Q: The target is a putative pterin-4-alpha-carbinolamine dehydratase from Saccharolobus islandicus.

Target sequence: MSGISSKGLEELKNNGWLILEDGKKIKKEFKFKDFKQSIDFLKDIQPSADALDHHPDVCIYYNRVIVELTTHDMGGLTDLDYKLAIKIDELYKMKTSNL

Starting minibinder: SYREDLIKALERILEEAKKLGDSPDVKAFVYFAEEHLEAVKKGDYDDAASYARSAIVIVDIVEEEHGVDFSELMKEIKELMKKILKEQ

A model of the two together, with the target as the first chain:
Amino acid sequence: MSGISSKGLEELKNNGWLILEDGKKIKKEFKFKDFKQSIDFLKDIQPSADALDHHPDVCIYYNRVIVELTTHDMGGLTDLDYKLAIKIDELYKMKTSNL
Amino acid sequence: SYREDLIKALERILEEAKKLGDSPDVKAFVYFAEEHLEAVKKGDYDDAASYARSAIVIVDIVEEEHGVDFSELMKEIKELMKKILKEQ
């Protein structure tokens, strides 16, 4: 498990992730049409989180989902935070299930 | 039939994925692919579509971590699911 690269951190910033706690945490808000879409989004994050064995902190406020990522054991951001953030961004772009 | 072809494709990708060991990414992928397969066997295509999407979302993690290329099998699985869903 490696610390996040400067290129990776820049990519997350460009994708709208806020860098908090002196670079140790990232945070992003996702907006939806209604509460069901917020719940569906959280459910859709689970496969990626389980696959990476790395899970986010999540708050749901009706049609808004706030996701925070850090690697607690490392006291900061790692490649796992980056990989999961990228998967979450991809999921948000999809918005509906497609095969 | 598309159903029989899909079952064969899922069995093939499961056989290959299980060879990769039991790291968290492989276990997650195998779980969703097995649930997809079981849903197809039961004719529960709403559940099958859901499990298929979960496996599709994480397959690239498995590919990157293990240096494998499942793109042709995943494309076949996606196309067969689409054909089955259109028949519903």
């Amino acid at each position: 498990m490696s610390g996040i690269s400067s290129k990776g951190l820049e990519e997350l910033k460009n994708n709208g992730w806020l860098i908090l706690e002196d670079g140790k945490k990232i945070k992003k808000e996702f907006k939806f049409k209604d509460f069901k879409q917020s719940i569906d989004f959280l459910k859709d994050i689970q496969p990626s989180a389980d696959a990476l064995d790395h899970h986010p902190d999540v708050c749901i406020y009706y049609n808004r989902v706030i996701v925070e990522l850090t690697t607690h054991d490392m006291g900061g951001l790692t490649d796992l935070d980056y990989k999961l953030a990228i998967k979450i961004d991809e999921l948000y772009k999809m918005k509906t299930s497609n095969l | 039939s598309y159903r029989e072809d899909l079952i064969k494709a899922l069995e093939r990708i499961l056989e290959e994925a299980k060879k990769l060991g039991d790291s968290p990414d492989v276990k997650a992928f195998v779980y969703f692919a097995e649930e997809h397969l079981e849903a197809v066997k039961k004719g529960d295509y709403d559940d099958a579509a859901s499990y298929a999407r979960s496996a599709i979302v994480i397959v690239d993690i498995v590919e990157e971590e293990h240096g494998v290329d499942f793109s042709e099998l995943m494309k076949e699985i996606k196309e067969l699911m689409k054909k089955i869903l259109k028949e519903q």

A: All structures and binding outcomes here are computed predictions, not measurements.

Q: Binder R53, in helix 3, only grazes target L99. What does R53->Q do?

A: The variant ranks level with the starting design, which remains the incumbent. Glutamine rests against target M94, apparently an even trade.

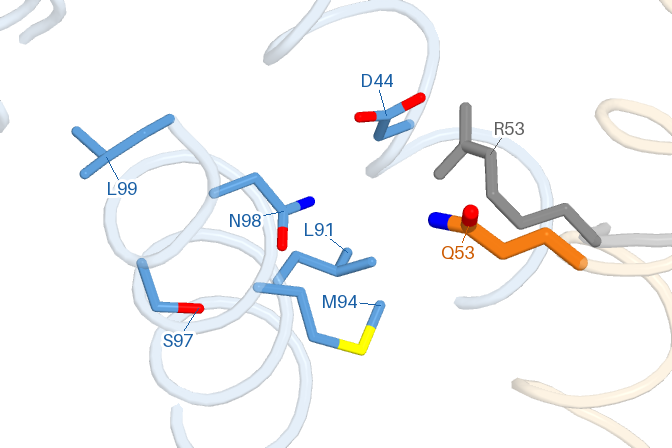
R53->Q near target M94 and L99, with the old side chain gray, the new one orange and target residues blue. In every panel, a dashed line is a polar contact in that particular model; the text counts only contacts that most of the models share.

Q: In helix 2, binder P24 lies against target D53. What about P24->M?

A: It ranks far lower. No reliable binding arrangement emerges, so contacts cannot explain the drop.

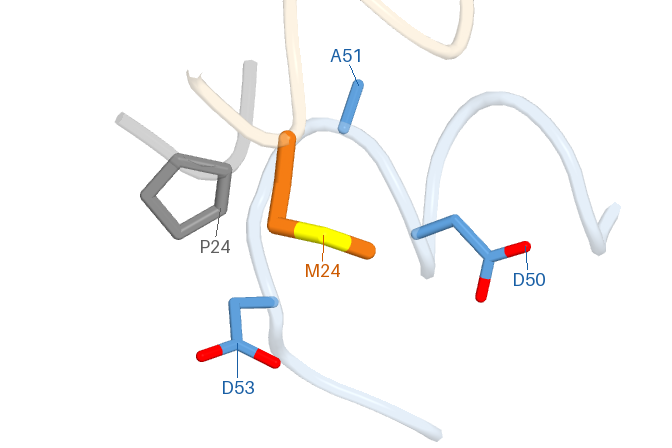
P24->M beside target D50, A51 and D53.

Q: Suppose Y2->E, V57->A and I58->V come together. Binder Y2 has no lasting contact, V57 makes a backbone hydrogen bond to target K87, and I58 sits against target P47, S48 and A51.

A: They are predicted to destabilize the complex greatly, leaving the binder's placement uncertain. Shortening I58 may loosen its packing, but no single mutation can be blamed.

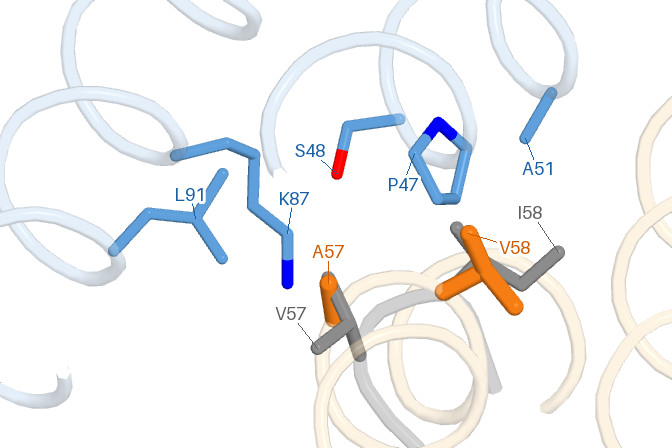
I58->V and V57->A with target P47, S48, A51 and K87.

Q: And P24->N, R53->K and K82->M? The proline meets target D53, while the other two reach target L99, the arginine only faintly.

A: This variant ranks far lower. Without a dependable model of the complex, the cause stays open.

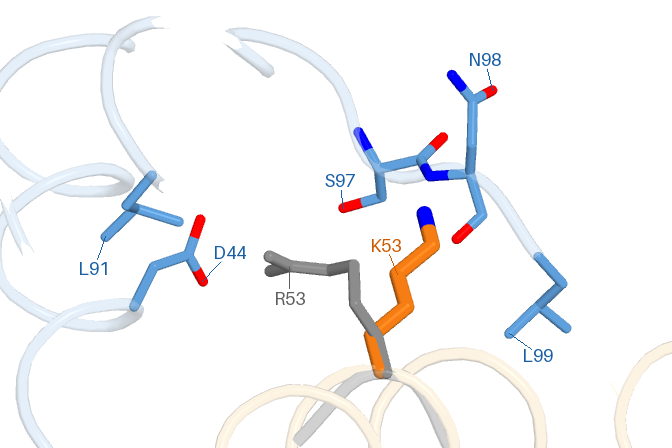
R53->K overlaid on the earlier design's pose, near target D44 and L99.

Q: Binder I61, in helix 3, nestles against target L52 and K87. How does I61->V fare?

A: Strong destabilization is predicted, with no trustworthy bound structure. Valine is just one carbon smaller, suggesting that this hydrophobic contact needs isoleucine's reach.

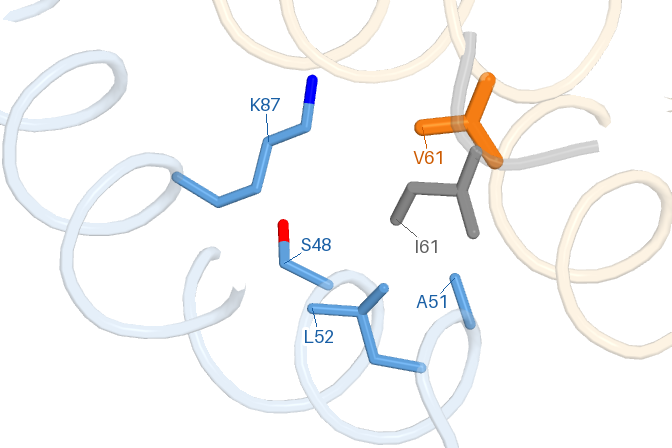
I61->V beside target L52 and K87.

Q: What about D60->G with L85->F? Binder D60 forms a salt bridge with target K87, close to the negative target E90; L85 has no regular partner.

A: The pair ranks far lower and cannot be placed with confidence. Glycine removes the charge and may weaken helix 3, though the bulky phenylalanine could also contribute.

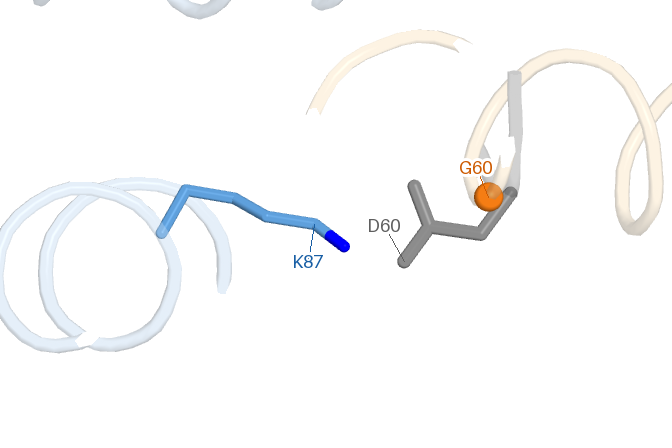
D60->G beside target K87.

Q: Consider A28->S, F32->A and R53->V. Binder A28 contacts target D50 and A51, F32 leans on target P47, and R53 brushes target L99.

A: This ranks far higher and becomes the incumbent. Serine keeps alanine's contacts and hydrogen-bonds to the backbone of target P47, binder A32 leaves the interface, and V53 meets target M94. Binder S50 gains a hydrogen bond to target D44, while I56 and V57 settle against target M94 and K87, respectively. A small polar group and less bulk on helix 2 may seat the binder better, but the effects aren't separated.

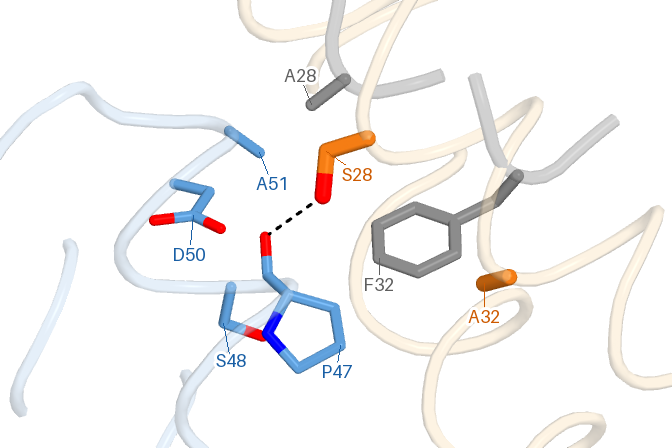
A28->S and F32->A with target P47, D50 and A51.

Q: From there, what do D25->A, A49->V and S50->Q do? Binder D25 skims target A51, A49 lacks a consistent contact, and S50 bonds to target D44.

A: The ranking hardly moves, so the incumbent stays. Binder A25 makes a backbone-to-backbone hydrogen bond with target A51, and V49 just reaches target L99. Glutamine preserves the bond to target D44, so either polar side chain seems to serve.

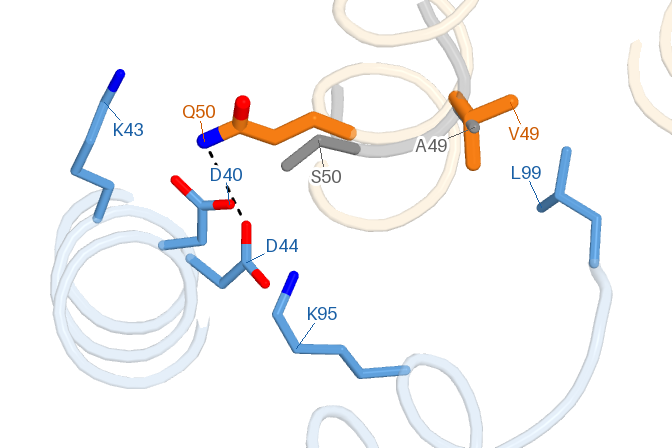
S50->Q and A49->V near target D44 and L99.

Q: Binder D47, in helix 3, has no persistent target contact. What happens with D47->F?

A: It ranks lower. Phenylalanine finds no partner either; perhaps an acid is better suited near the positive target K43.

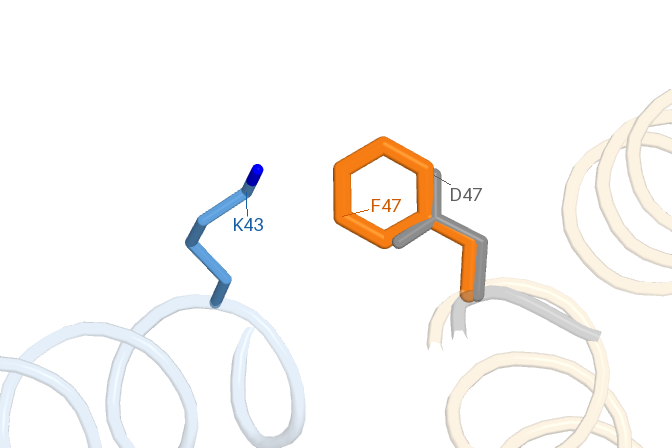
D47->F near target K43.

Q: And K82->F in helix 4, where the lysine lightly touches target L99?

A: That is predicted to destabilize the complex. The ring makes similarly marginal contact, so the interface offers no clear explanation.

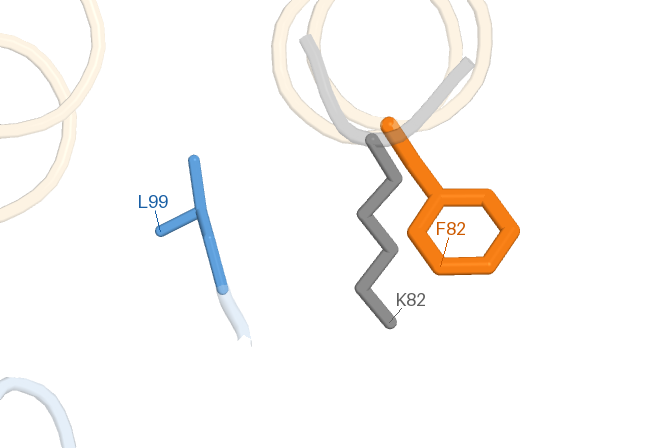
K82->F near target L99.

Q: How about Y51->N with I56->D? Binder Y51 has no steady partner, while I56 presses on target M94.

A: The variant falls far lower in rank. Neither new residue holds a contact, and binder S50 loses its bond to target D44, although binder V57 now meets target M94. A charge probably suits that greasy methionine poorly, but losing tyrosine may matter too.

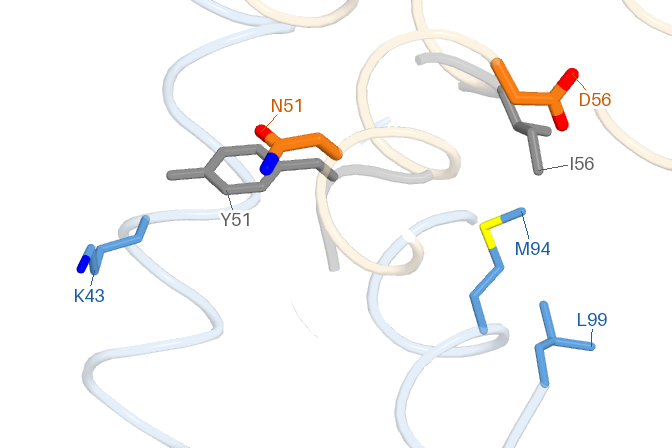
I56->D and Y51->N with target K43 and M94.

Q: What if that tyrosine changes alone, as Y51->D?

A: It ranks lower. Binder S50 and S54 gain hydrogen bonds to target K95 and D44, respectively, but the new aspartate also lies near target D44. Repulsion between the acids may outweigh those gains.

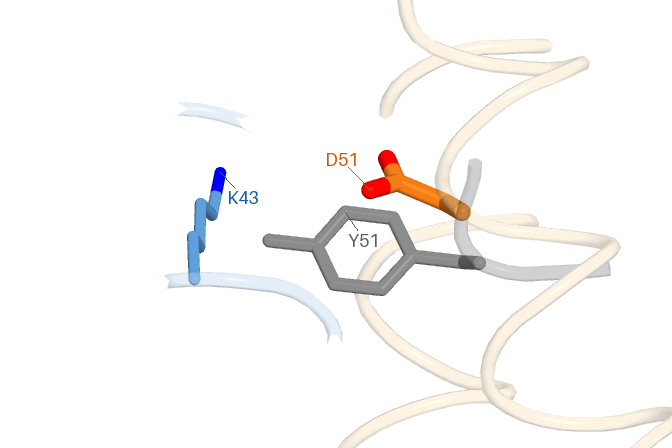
Y51->D near target K43.

Q: And Y51->F together with P24->N, where the proline now grazes target D50 and A51?

A: They rank about even with the incumbent and aren't kept. Asparagine brushes target D50, A51 and D53, while phenylalanine stays unengaged. Binder S28 adds a bond to the backbone of target A51, and Y31 meets target P47. Keeping an aromatic ring may be what makes binder position 51 tolerate the change.

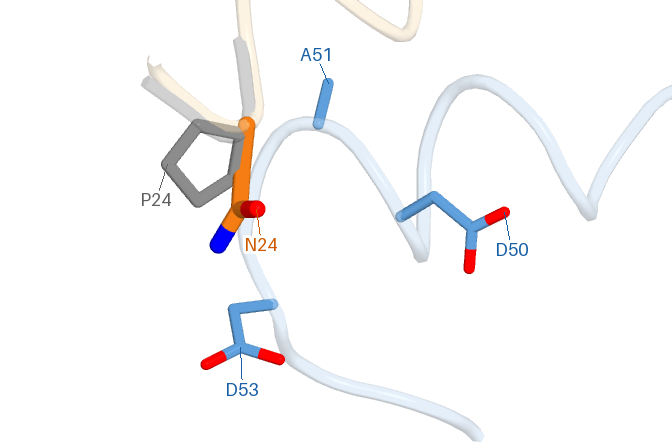
P24->N beside target D50, A51 and D53.

Q: What comes of D25->N, S54->D and I58->L? Binder D25 skims target A51, S54 lies against target P47, and I58 covers target P47, S48 and A51.

A: A large destabilization is predicted, and the binding geometry is unresolved. Aspartate could repel target D44, or leucine's different branching could spoil the fit; neither is tested alone.

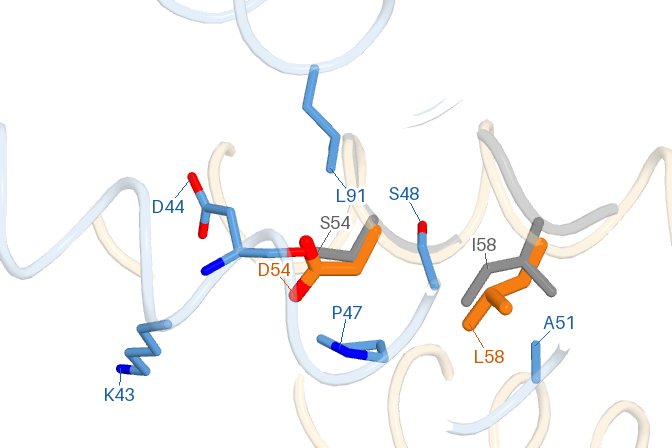
I58->L and S54->D overlaid on the earlier design's pose, near target D44, P47 and A51.

Q: Binder V53 rests on target M94. What does the reversion V53->R do?

A: It ranks far higher, giving a new incumbent. Arginine forms a salt bridge with target D44, lies along target M94, K95 and L99, and hydrogen-bonds to that leucine's backbone. Binder S54 also bonds to the backbone of target D44. Arginine's length and charge pairing apparently outweigh the like charge of target K95. Only A28->S and F32->A now differ from the start, so together they seem to let this once marginal residue engage.

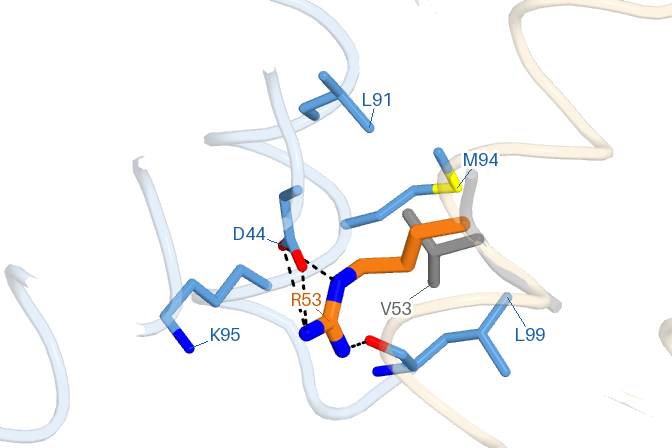
V53->R among target D44, M94, K95 and L99.

Q: In this incumbent, binder Y31 in helix 2 leans on target P47. What about Y31->V?

A: The variant ranks lower. Valine loses that contact, probably because it cannot span the gap to the proline as an aromatic ring can.

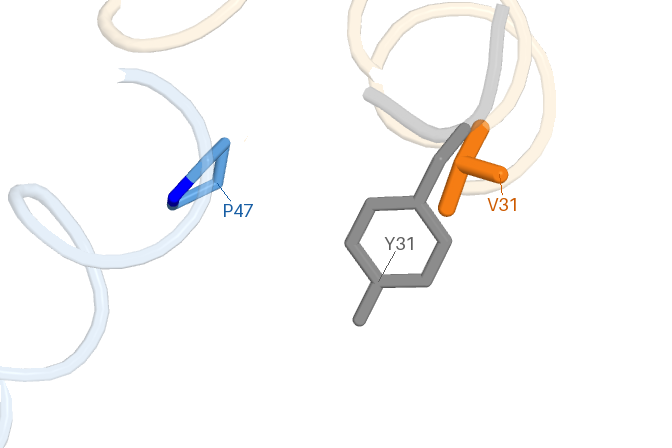
Y31->V beside target P47.

Q: And D25->P with V57->A? Binder D25 shares a backbone hydrogen bond with target A51; V57 contacts target K87 and L91, bonding to the lysine through its backbone.

A: The pair is predicted to stabilize the complex and is carried forward. Proline only grazes target A51, while alanine keeps the bond to target K87 and the contact with L91. Proline may stiffen the beginning of helix 2, and alanine favors helices more than valine does, but their shares are unknown.

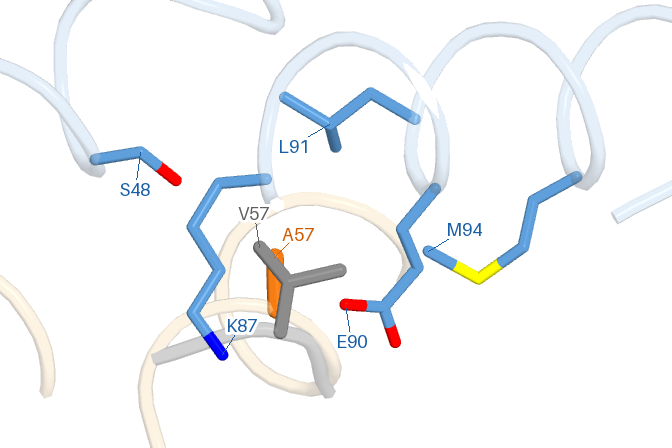
V57->A near target K87 and L91.

Q: Binder P24 still brushes target D50 and A51. How does P24->N fare alone?

A: Its rank is essentially unchanged, so the incumbent stands. Asparagine rests on target A51, and binder S28 gains a bond to that residue's backbone. Proline therefore seems dispensable at position 24 in this background.

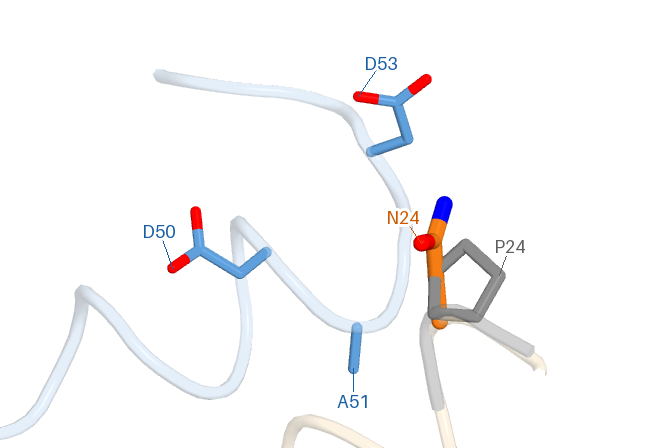
P24->N with target D50, A51 and D53.

Q: Which design ranks highest overall?

A: The incumbent carrying D25->P, A28->S, F32->A and V57->A. It ranks far higher than the start, with a confidently predicted interface.

Its sequence: SYREDLIKALERILEEAKKLGDSPPVKSFVYAAEEHLEAVKKGDYDDAASYARSAIAIVDIVEEEHGVDFSELMKEIKELMKKILKEQ

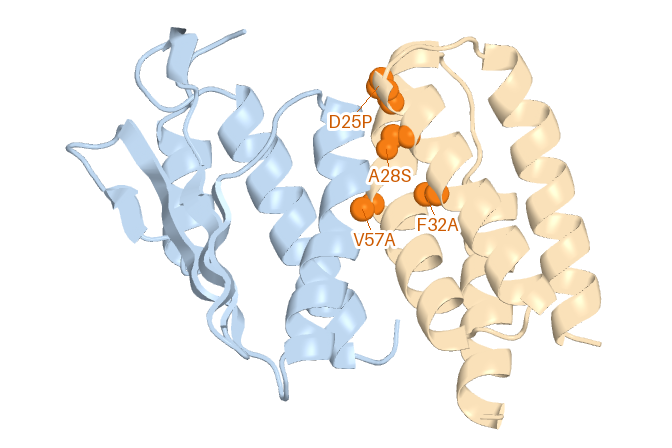
The final complex, with the target pale blue, the binder pale orange and side chains that differ from the start as orange spheres.

Q: What does this target want from a binder?

A: The predictions favor hydrophobic packing along binder helix 3: I56 on target M94, A57 on target L91, I58 on target P47, S48 and A51, and I61 on target L52 and K87. Complementary polar groups surround it. Binder R53, S50 and S54 engage target D44, while binder D47 and D60 form salt bridges with target K43 and K87, respectively. The aromatic binder Y51 also rests on target K43.

On helix 2, they favor serine at 28 paired with alanine at 32, plus tyrosine at 31 against target P47. From helix 4, binder K78 and L85 contact target L99.

They argue against shortening binder I61 or Y31 to valine, methionine at 24, phenylalanine at 47 or 82, and aspartate at 51. Aspartate at 54 or 56, replacing I58 and losing D60 also look risky, though that evidence comes only from combined mutations.